# A helical minibinder against an NTF2 family sheet

A phenylalanine projects from a strand of the target, a nuclear transport factor 2 (NTF2) family protein from Bacillaceae, and meets two helices of an 81-residue minibinder. Around it lie other hydrophobic side chains, with charged residues and a loop nearby.

Target sequence: MDTIQEVLDQYYKSWNEGFKSKNGDDIRKYLSKSFIGFWGNSNLNHPEQYDYHYDINAVLQQYDENTEMTLEPLSITERNNGDEHIILGTKVSIINGSPAYAKCMFIWRREENNWKLLREFIEIEK

Starting binder: SQEAQDREEVNYLYNRIRRVAGELGTPQAEDLKDIAEILYDLYQKDPKLAEVVIAILREILKTLEAALEAARKASGEGPSQ

Predicted structure:
Amino acid sequence: MDTIQEVLDQYYKSWNEGFKSKNGDDIRKYLSKSFIGFWGNSNLNHPEQYDYHYDINAVLQQYDENTEMTLEPLSITERNNGDEHIILGTKVSIINGSPAYAKCMFIWRREENNWKLLREFIEIEK
Amino acid sequence: SQEAQDREEVNYLYNRIRRVAGELGTPQAEDLKDIAEILYDLYQKDPKLAEVVIAILREILKTLEAALEAARKASGEGPSQ
């Protein structure tokens, strides 16, 4: 079973390849069937909510193929006897050569000997 | 101090989240309350996480308050049978 750090590296690699291919199938493989995500910023009355079935391809289409996304973790904490990792950090995306930042929380859960993304909260900065 | 302001803000947000989620009583509200509790506990262990914790707690509260407003509007327009 890969470590959580190995899985994070693979996950962001799948996003970075997805920006080129515009195909999110490899990204969706990391999502729990129970995945719920929240995406917002200070200008919204509430974040947008999405689940396992969200249109990853539509998200990929919003960005050019040179887009690069990485995570700078501030904290990785185990919970539930090591079955969950709670990650707080900053997502950094290079979009048209300019950095964009988001404050993030992720919950990764062990499911059948794989780490799956269960929850994410992304708060976009300007 | 900034640390004192951060602690006050985290406590305020967490307490309000618990109150609003309790009033809603929905599975989504319970899930968001559980996430807020995780964030609260992480902040207590490591106050350096304040900025990220506060940002996410604010988004959780906004979500819950919007849901409560929607529930009140639906109840005021006609109770379901």

Binder helices 2 and 3 cover this phenylalanine, F121, along with target M105 and L88, and helix 3 continues toward the target loop from N41 to P47. All structures here are computational predictions, and all outcomes come from scoring their interfaces rather than from measurement. Each mutant of the binder is compared with its parent sequence, the best design at that point.

## The sheet and its margins

The mutant I60F scores below the parent sequence. On binder helix 3, I60 rests against target F121. The phenylalanine keeps that contact, but binder K62 loses its hydrogen bond to the backbone of target N41. Aromatic rings can pair well, yet this one may need enough extra room to nudge the helix.

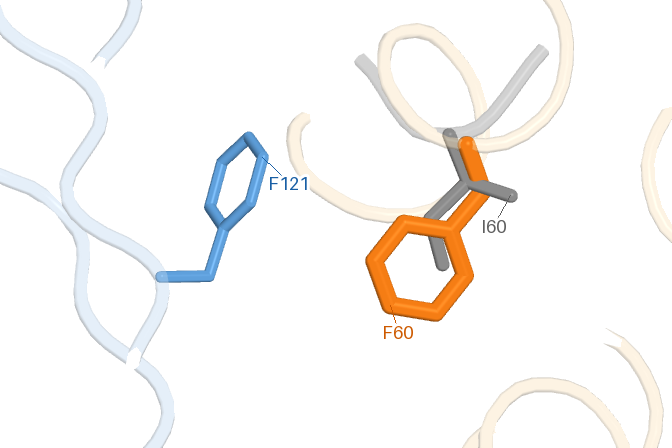
I60F beside target F121, with the old side chain in gray, the new one in orange and target residues in blue. Each close-up shows one of several predicted models, with close polar atoms joined by dashes; the text counts only contacts that most of the models share.

Q28T/L42H is a predicted loss. Both positions lie on helix 2, and residue 28 makes no lasting target contact in either form. Histidine 42 keeps the leucine's contacts with target T77 and L88 and adds a hydrogen bond to T77. The contacts do not explain the loss, which could come from either mutation.

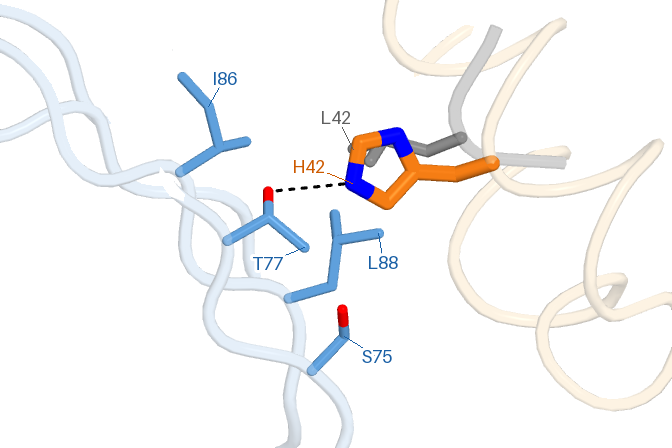
L42H among target S75, T77, I86 and L88.

For L39I/L49F, predicted affinity is far lower. In the parent, L39 on helix 2 touches target L88 and M105, while L49 on helix 3 covers target L74, S75 and L88. The mutant cannot be placed reliably on the target. Branching nearer the backbone or a bulkier ring could spoil the fit around L88, but the two effects cannot be separated.

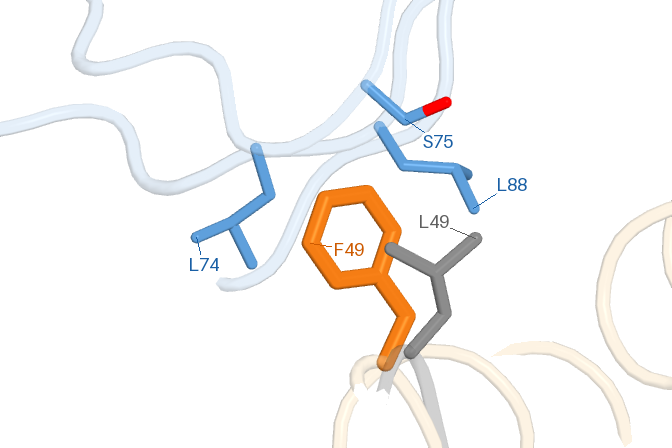
L49F, laid onto the parent's pose, with target L74, S75 and L88.

V53I underperforms badly in silico. The valine, on helix 3, only grazes target L88, and isoleucine reaches it fully. However, binder L39 loses that same L88, binder I35 loses target R119, and binder K62 loses target H46. A single added carbon seems to disturb packing across the interface.

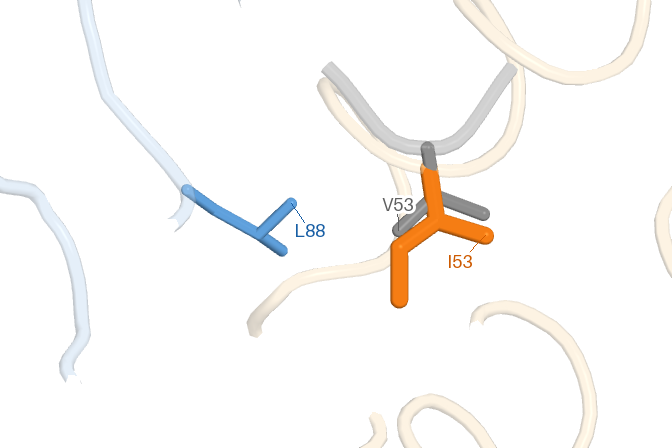
V53I next to target L88.

D31E is expected to hurt considerably. From helix 2, D31 forms a salt bridge with target R119. Glutamate preserves the bridge and also lies against the arginine, while binder K62 loses contact with target N45. Since the charge is unchanged, the extra length is the likely problem, though these contacts hardly account for so large an effect.

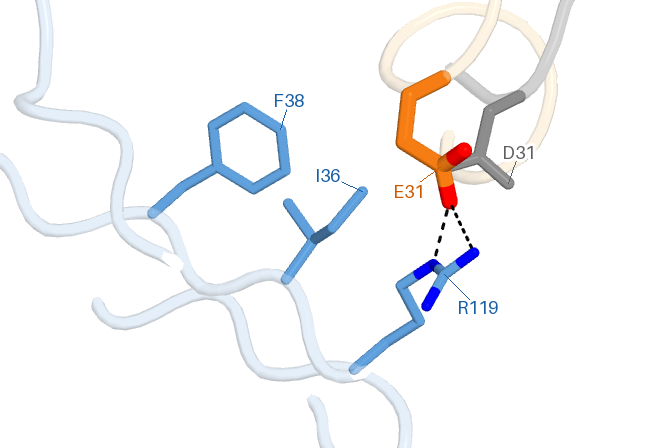
D31E with target I36, F38 and R119.

## Along helix 3 toward the target loop

A55G/K62R scores far below the parent sequence. Binder A55 sits against target K103, which glycine scarcely reaches, and binder E51 loses its salt bridge to that lysine. Binder K62 hydrogen-bonds to the backbone of target N41 and L44, whereas the arginine merely brushes N41 and S42. New helix 2 contacts with target F38 and Q49 do not compensate. Glycine may loosen the helix, but neither mutation is tested alone.

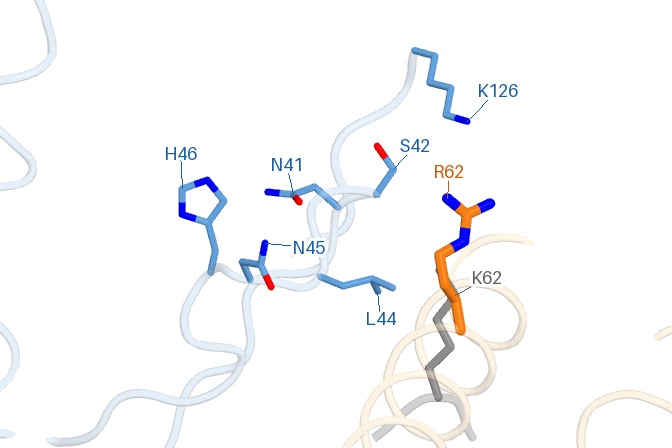
K62R near target N41, S42, L44, N45 and H46.

I60W brings a large predicted loss. Where isoleucine fits against target F121, tryptophan leaves the binder without a dependable pose. Together with I60F, this suggests limited space at position 60: the larger the ring, the greater the penalty.

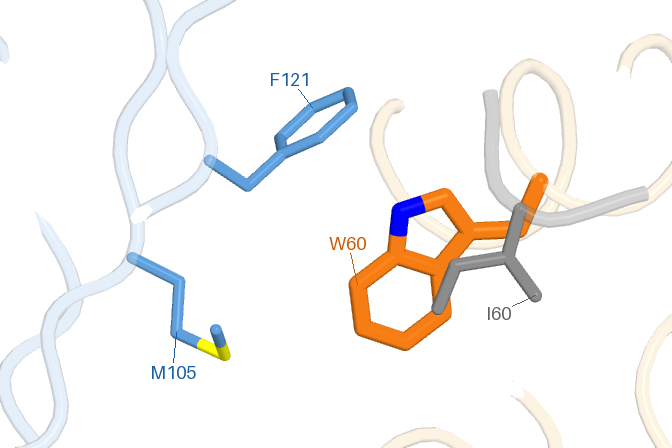
I60W with target M105 and F121.

Predicted affinity is much lower for A66L. Alanine and leucine both touch target H46 from this position late in helix 3, but in the mutant binder K62 no longer does. The larger side chain may compete with the lysine for room beside the loop.

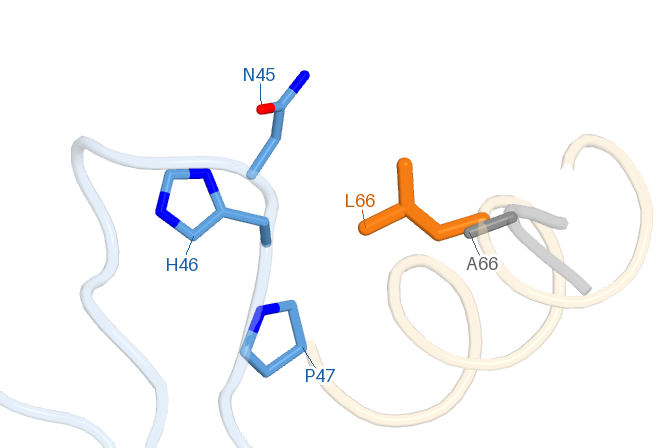
A66L alongside target N45, H46 and P47.

## Helix 1, behind the binding face

Y12F outperforms the parent sequence in silico and takes its place. The mutation removes a hydroxyl from helix 1, and neither residue makes sustained contact with the target. An indirect effect on the binder's own helical packing is possible, but the interface contacts offer no explanation.

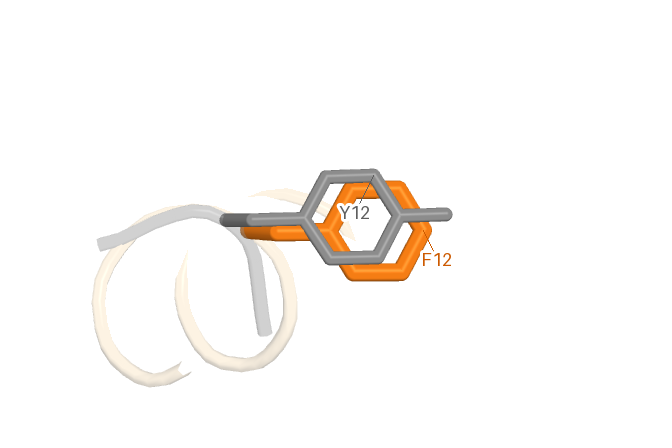
Y12F, with no target residue near enough to be drawn.

## The middle of the sheet

V52Q, made on the new parent, is expected to hurt greatly. The valine on helix 3 nestles against target L88 and K103, and with glutamine no convincing complex emerges. A longer, polar side chain probably fits poorly against leucine and the hydrocarbon stem of lysine, where its amide could lack hydrogen-bond partners.

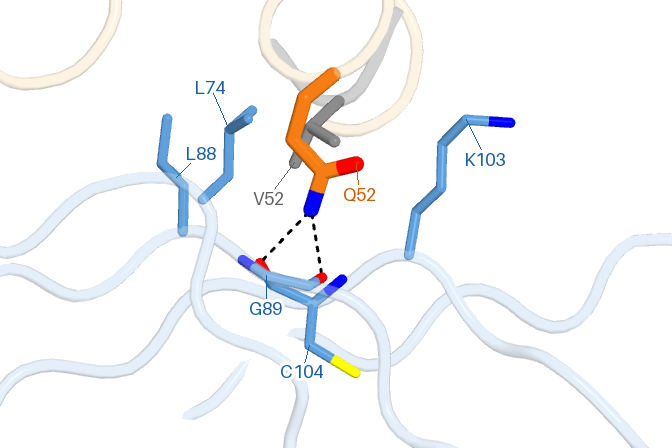
V52Q among target L74, L88, G89, K103 and C104.

I56L scores far below its parent. On helix 3, I56 spans target C104, M105 and F121, but leucine misses F121. Binder I35 also loses target I107, R119 and F121, and gains elsewhere, including binder E59 reaching F121, do not make up the difference. Because leucine and isoleucine are isomers, shape appears to matter here beyond hydrophobicity.

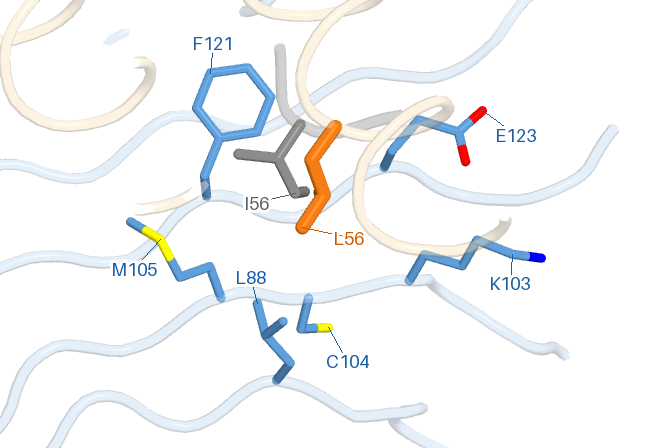
I56L with target K103, C104, M105 and F121.

With Q28L, the predicted loss is large. In the current parent model, Q28 hydrogen-bonds to target Q49. Leucine instead settles against target F38 and F121, and the whole binder shifts. Binder D31 and I38 gain contacts, but binder L32 leaves target F38, and binder I35 leaves target I107 and R119. The new hydrophobic contact may draw the binder into a poorer arrangement.

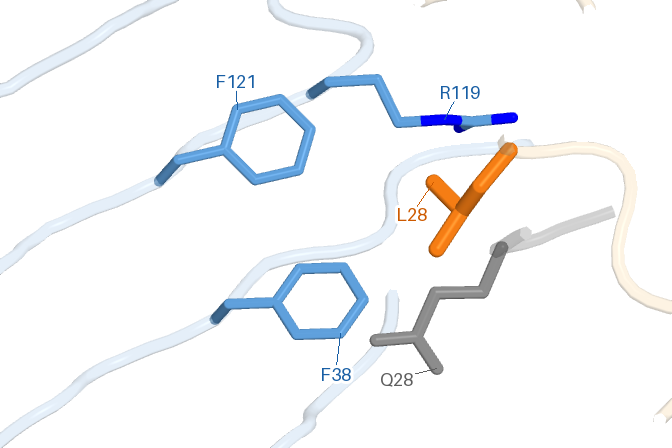
Q28L with target F38, R119 and F121, the old binder laid onto the new pose.

## Between the sheet and the loop

I35T/K62R is a predicted gain, and both mutations pass into the parent sequence. On helix 2, the smaller threonine retains target M105 and F121 while giving up I107 and R119. Arginine 62 keeps the lysine's hydrogen bonds to the backbone of target N41 and L44, trades N45 and H46 for P47, and forms a salt bridge with target E123.

Nearby, binder E59 stops pressing against that like-charged E123, meets target F38 and P47, and hydrogen-bonds to the backbone of target G40. Binder E51 loses its salt bridge to target K103. Better charge pairing around E123 is plausible, but the credit belongs to the pair of mutations, especially as arginine behaves so differently in A55G/K62R.

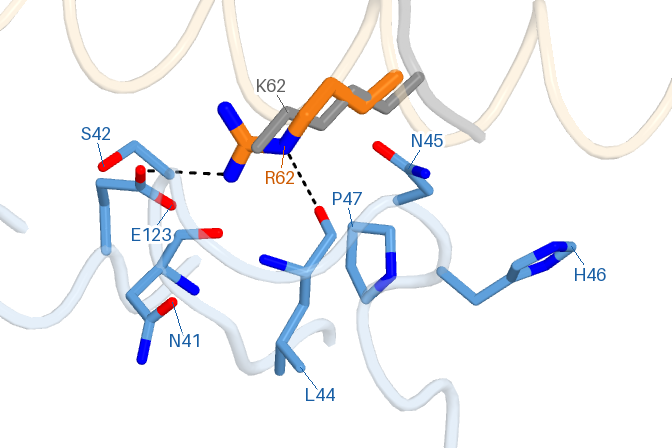
K62R with target N41, L44, P47 and E123.

R62A leaves predicted affinity about the same and is not retained. Alanine touches target H46 but gives up the arginine's hydrogen bonds to the loop and its salt bridge to target E123. Those attractive-looking interactions apparently add little net benefit. The preceding gain may therefore owe more to I35T, or to removing the lysine, than to arginine itself.

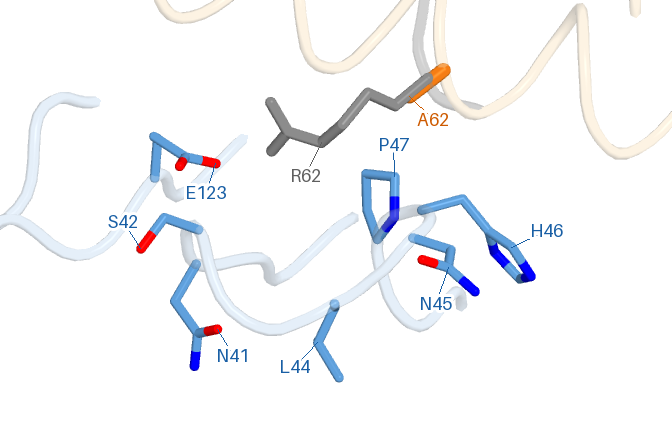
R62A with target N41, L44, H46, P47 and E123.

E51W underperforms severely in silico. Early in helix 3, E51 still lies against target K103, even without a salt bridge in this parent. The tryptophan mutant has no trustworthy bound pose. Added bulk, the loss of negative charge beside the lysine, or both could be responsible.

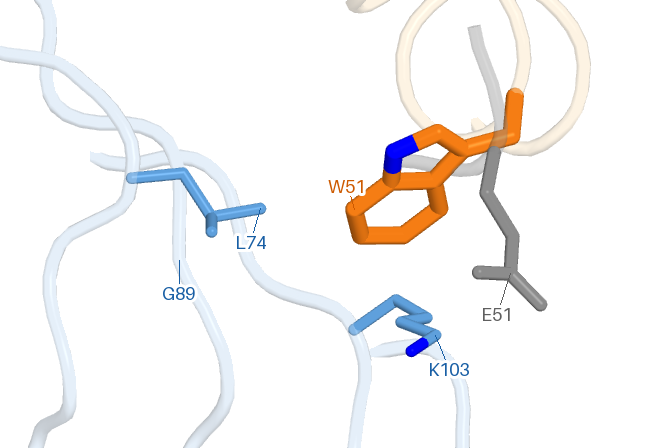
E51W near target L74, G89 and K103.

Predicted affinity falls far lower with L39A/A66I. Alanine 39 loses target L88 and only skims M105, while isoleucine 66 stays on target H46. Despite some gains elsewhere, binder E59 loses its hydrogen bond to target G40, and binder R62 its salt bridge to target E123. A cavity over the sheet and crowding at the loop are both plausible, the latter echoing A66L.

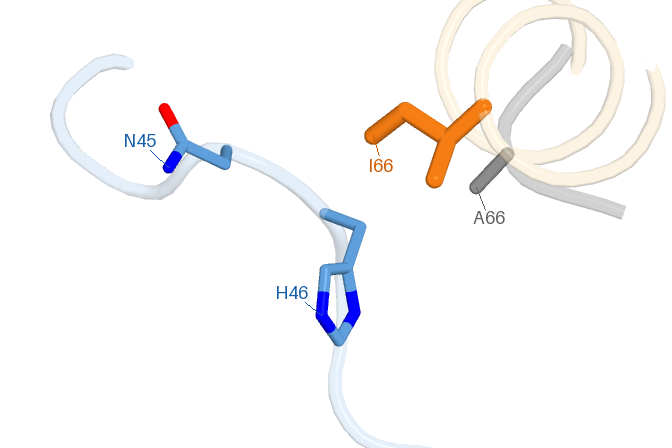
A66I beside target N45 and H46.

## The strand carrying target L74 to T77

L42E scores above the parent sequence and is carried forward. Glutamate preserves the leucine's contacts with target T77 and L88 and adds a hydrogen bond to T77. Elsewhere, binder E51 regains its salt bridge to target K103, while binder R62 releases target L44 and P47. Histidine also bonds to T77 in Q28T/L42H, so that bond alone does not guarantee a gain. Glutamate's flexibility or charge may suit this spot, although Q28T clouds the comparison.

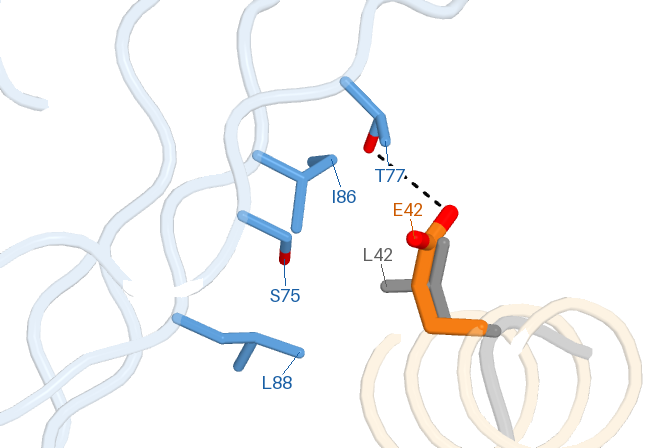
L42E among target S75, T77, I86 and L88.

L49V scores about level with its parent, which stays in place. Valine keeps target L74 and exchanges S75 for L88, while binder L39 loses L88 and binder R62 recovers its hydrogen bond to target L44. These exchanges seem to balance, suggesting that position 49 tolerates a smaller aliphatic residue.

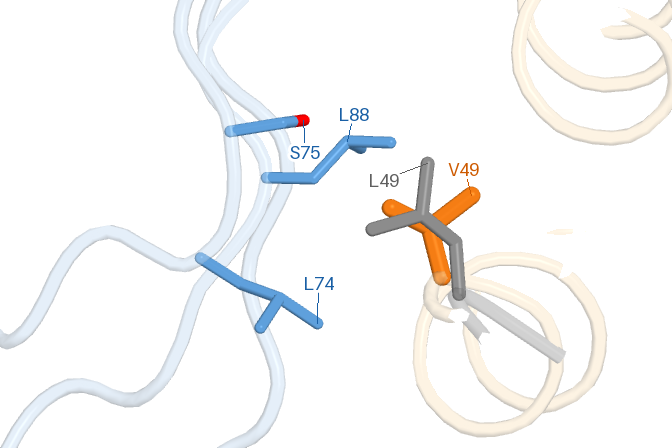
L49V with target L74, S75 and L88.

## The interface as a whole

The best design combines Y12F/I35T/L42E/K62R and scores far above the starting binder.

Final sequence: SQEAQDREEVNFLYNRIRRVAGELGTPQAEDLKDTAEILYDEYQKDPKLAEVVIAILREILRTLEAALEAARKASGEGPSQ

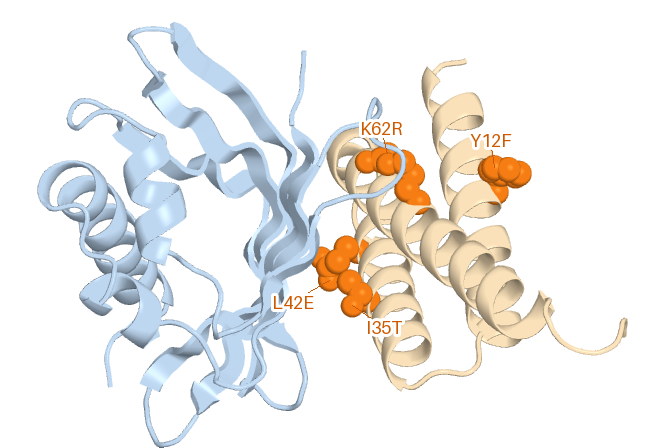
The final complex, with the target in pale blue, the binder in pale orange and the side chains of Y12F/I35T/L42E/K62R as orange spheres.

The predictions favor closely fitted aliphatic side chains over target L88, M105 and F121. Binder V52, I56 and I60 have the clearest support, with valine also preferred at neighboring position 53. Binder L39 and A55 belong to the same surface but are changed only in pairs, while L32, I38 and T63 make contacts that remain untested. Threonine serves at binder position 35, leucine or valine at 49, and a small alanine at 66. Away from the interface, phenylalanine is favored over tyrosine at 12.

Around this core, the models favor acidic binder residues matched to polar partners: D31 with target R119, E42 with target T77, and E51 with target K103. At the loop, binder E59 reaches the adjoining backbone of target G40, and position 62 accepts arginine or alanine about equally.

The predictions argue against aromatic rings at binder positions 51 and 60, glutamine at 52, added bulk at 53 or 66, and leucine at 28. Even conservative mutations such as D31E and I56L carry large predicted losses, so on this sheet a side chain's length and branching appear to deserve as much care as its chemical class.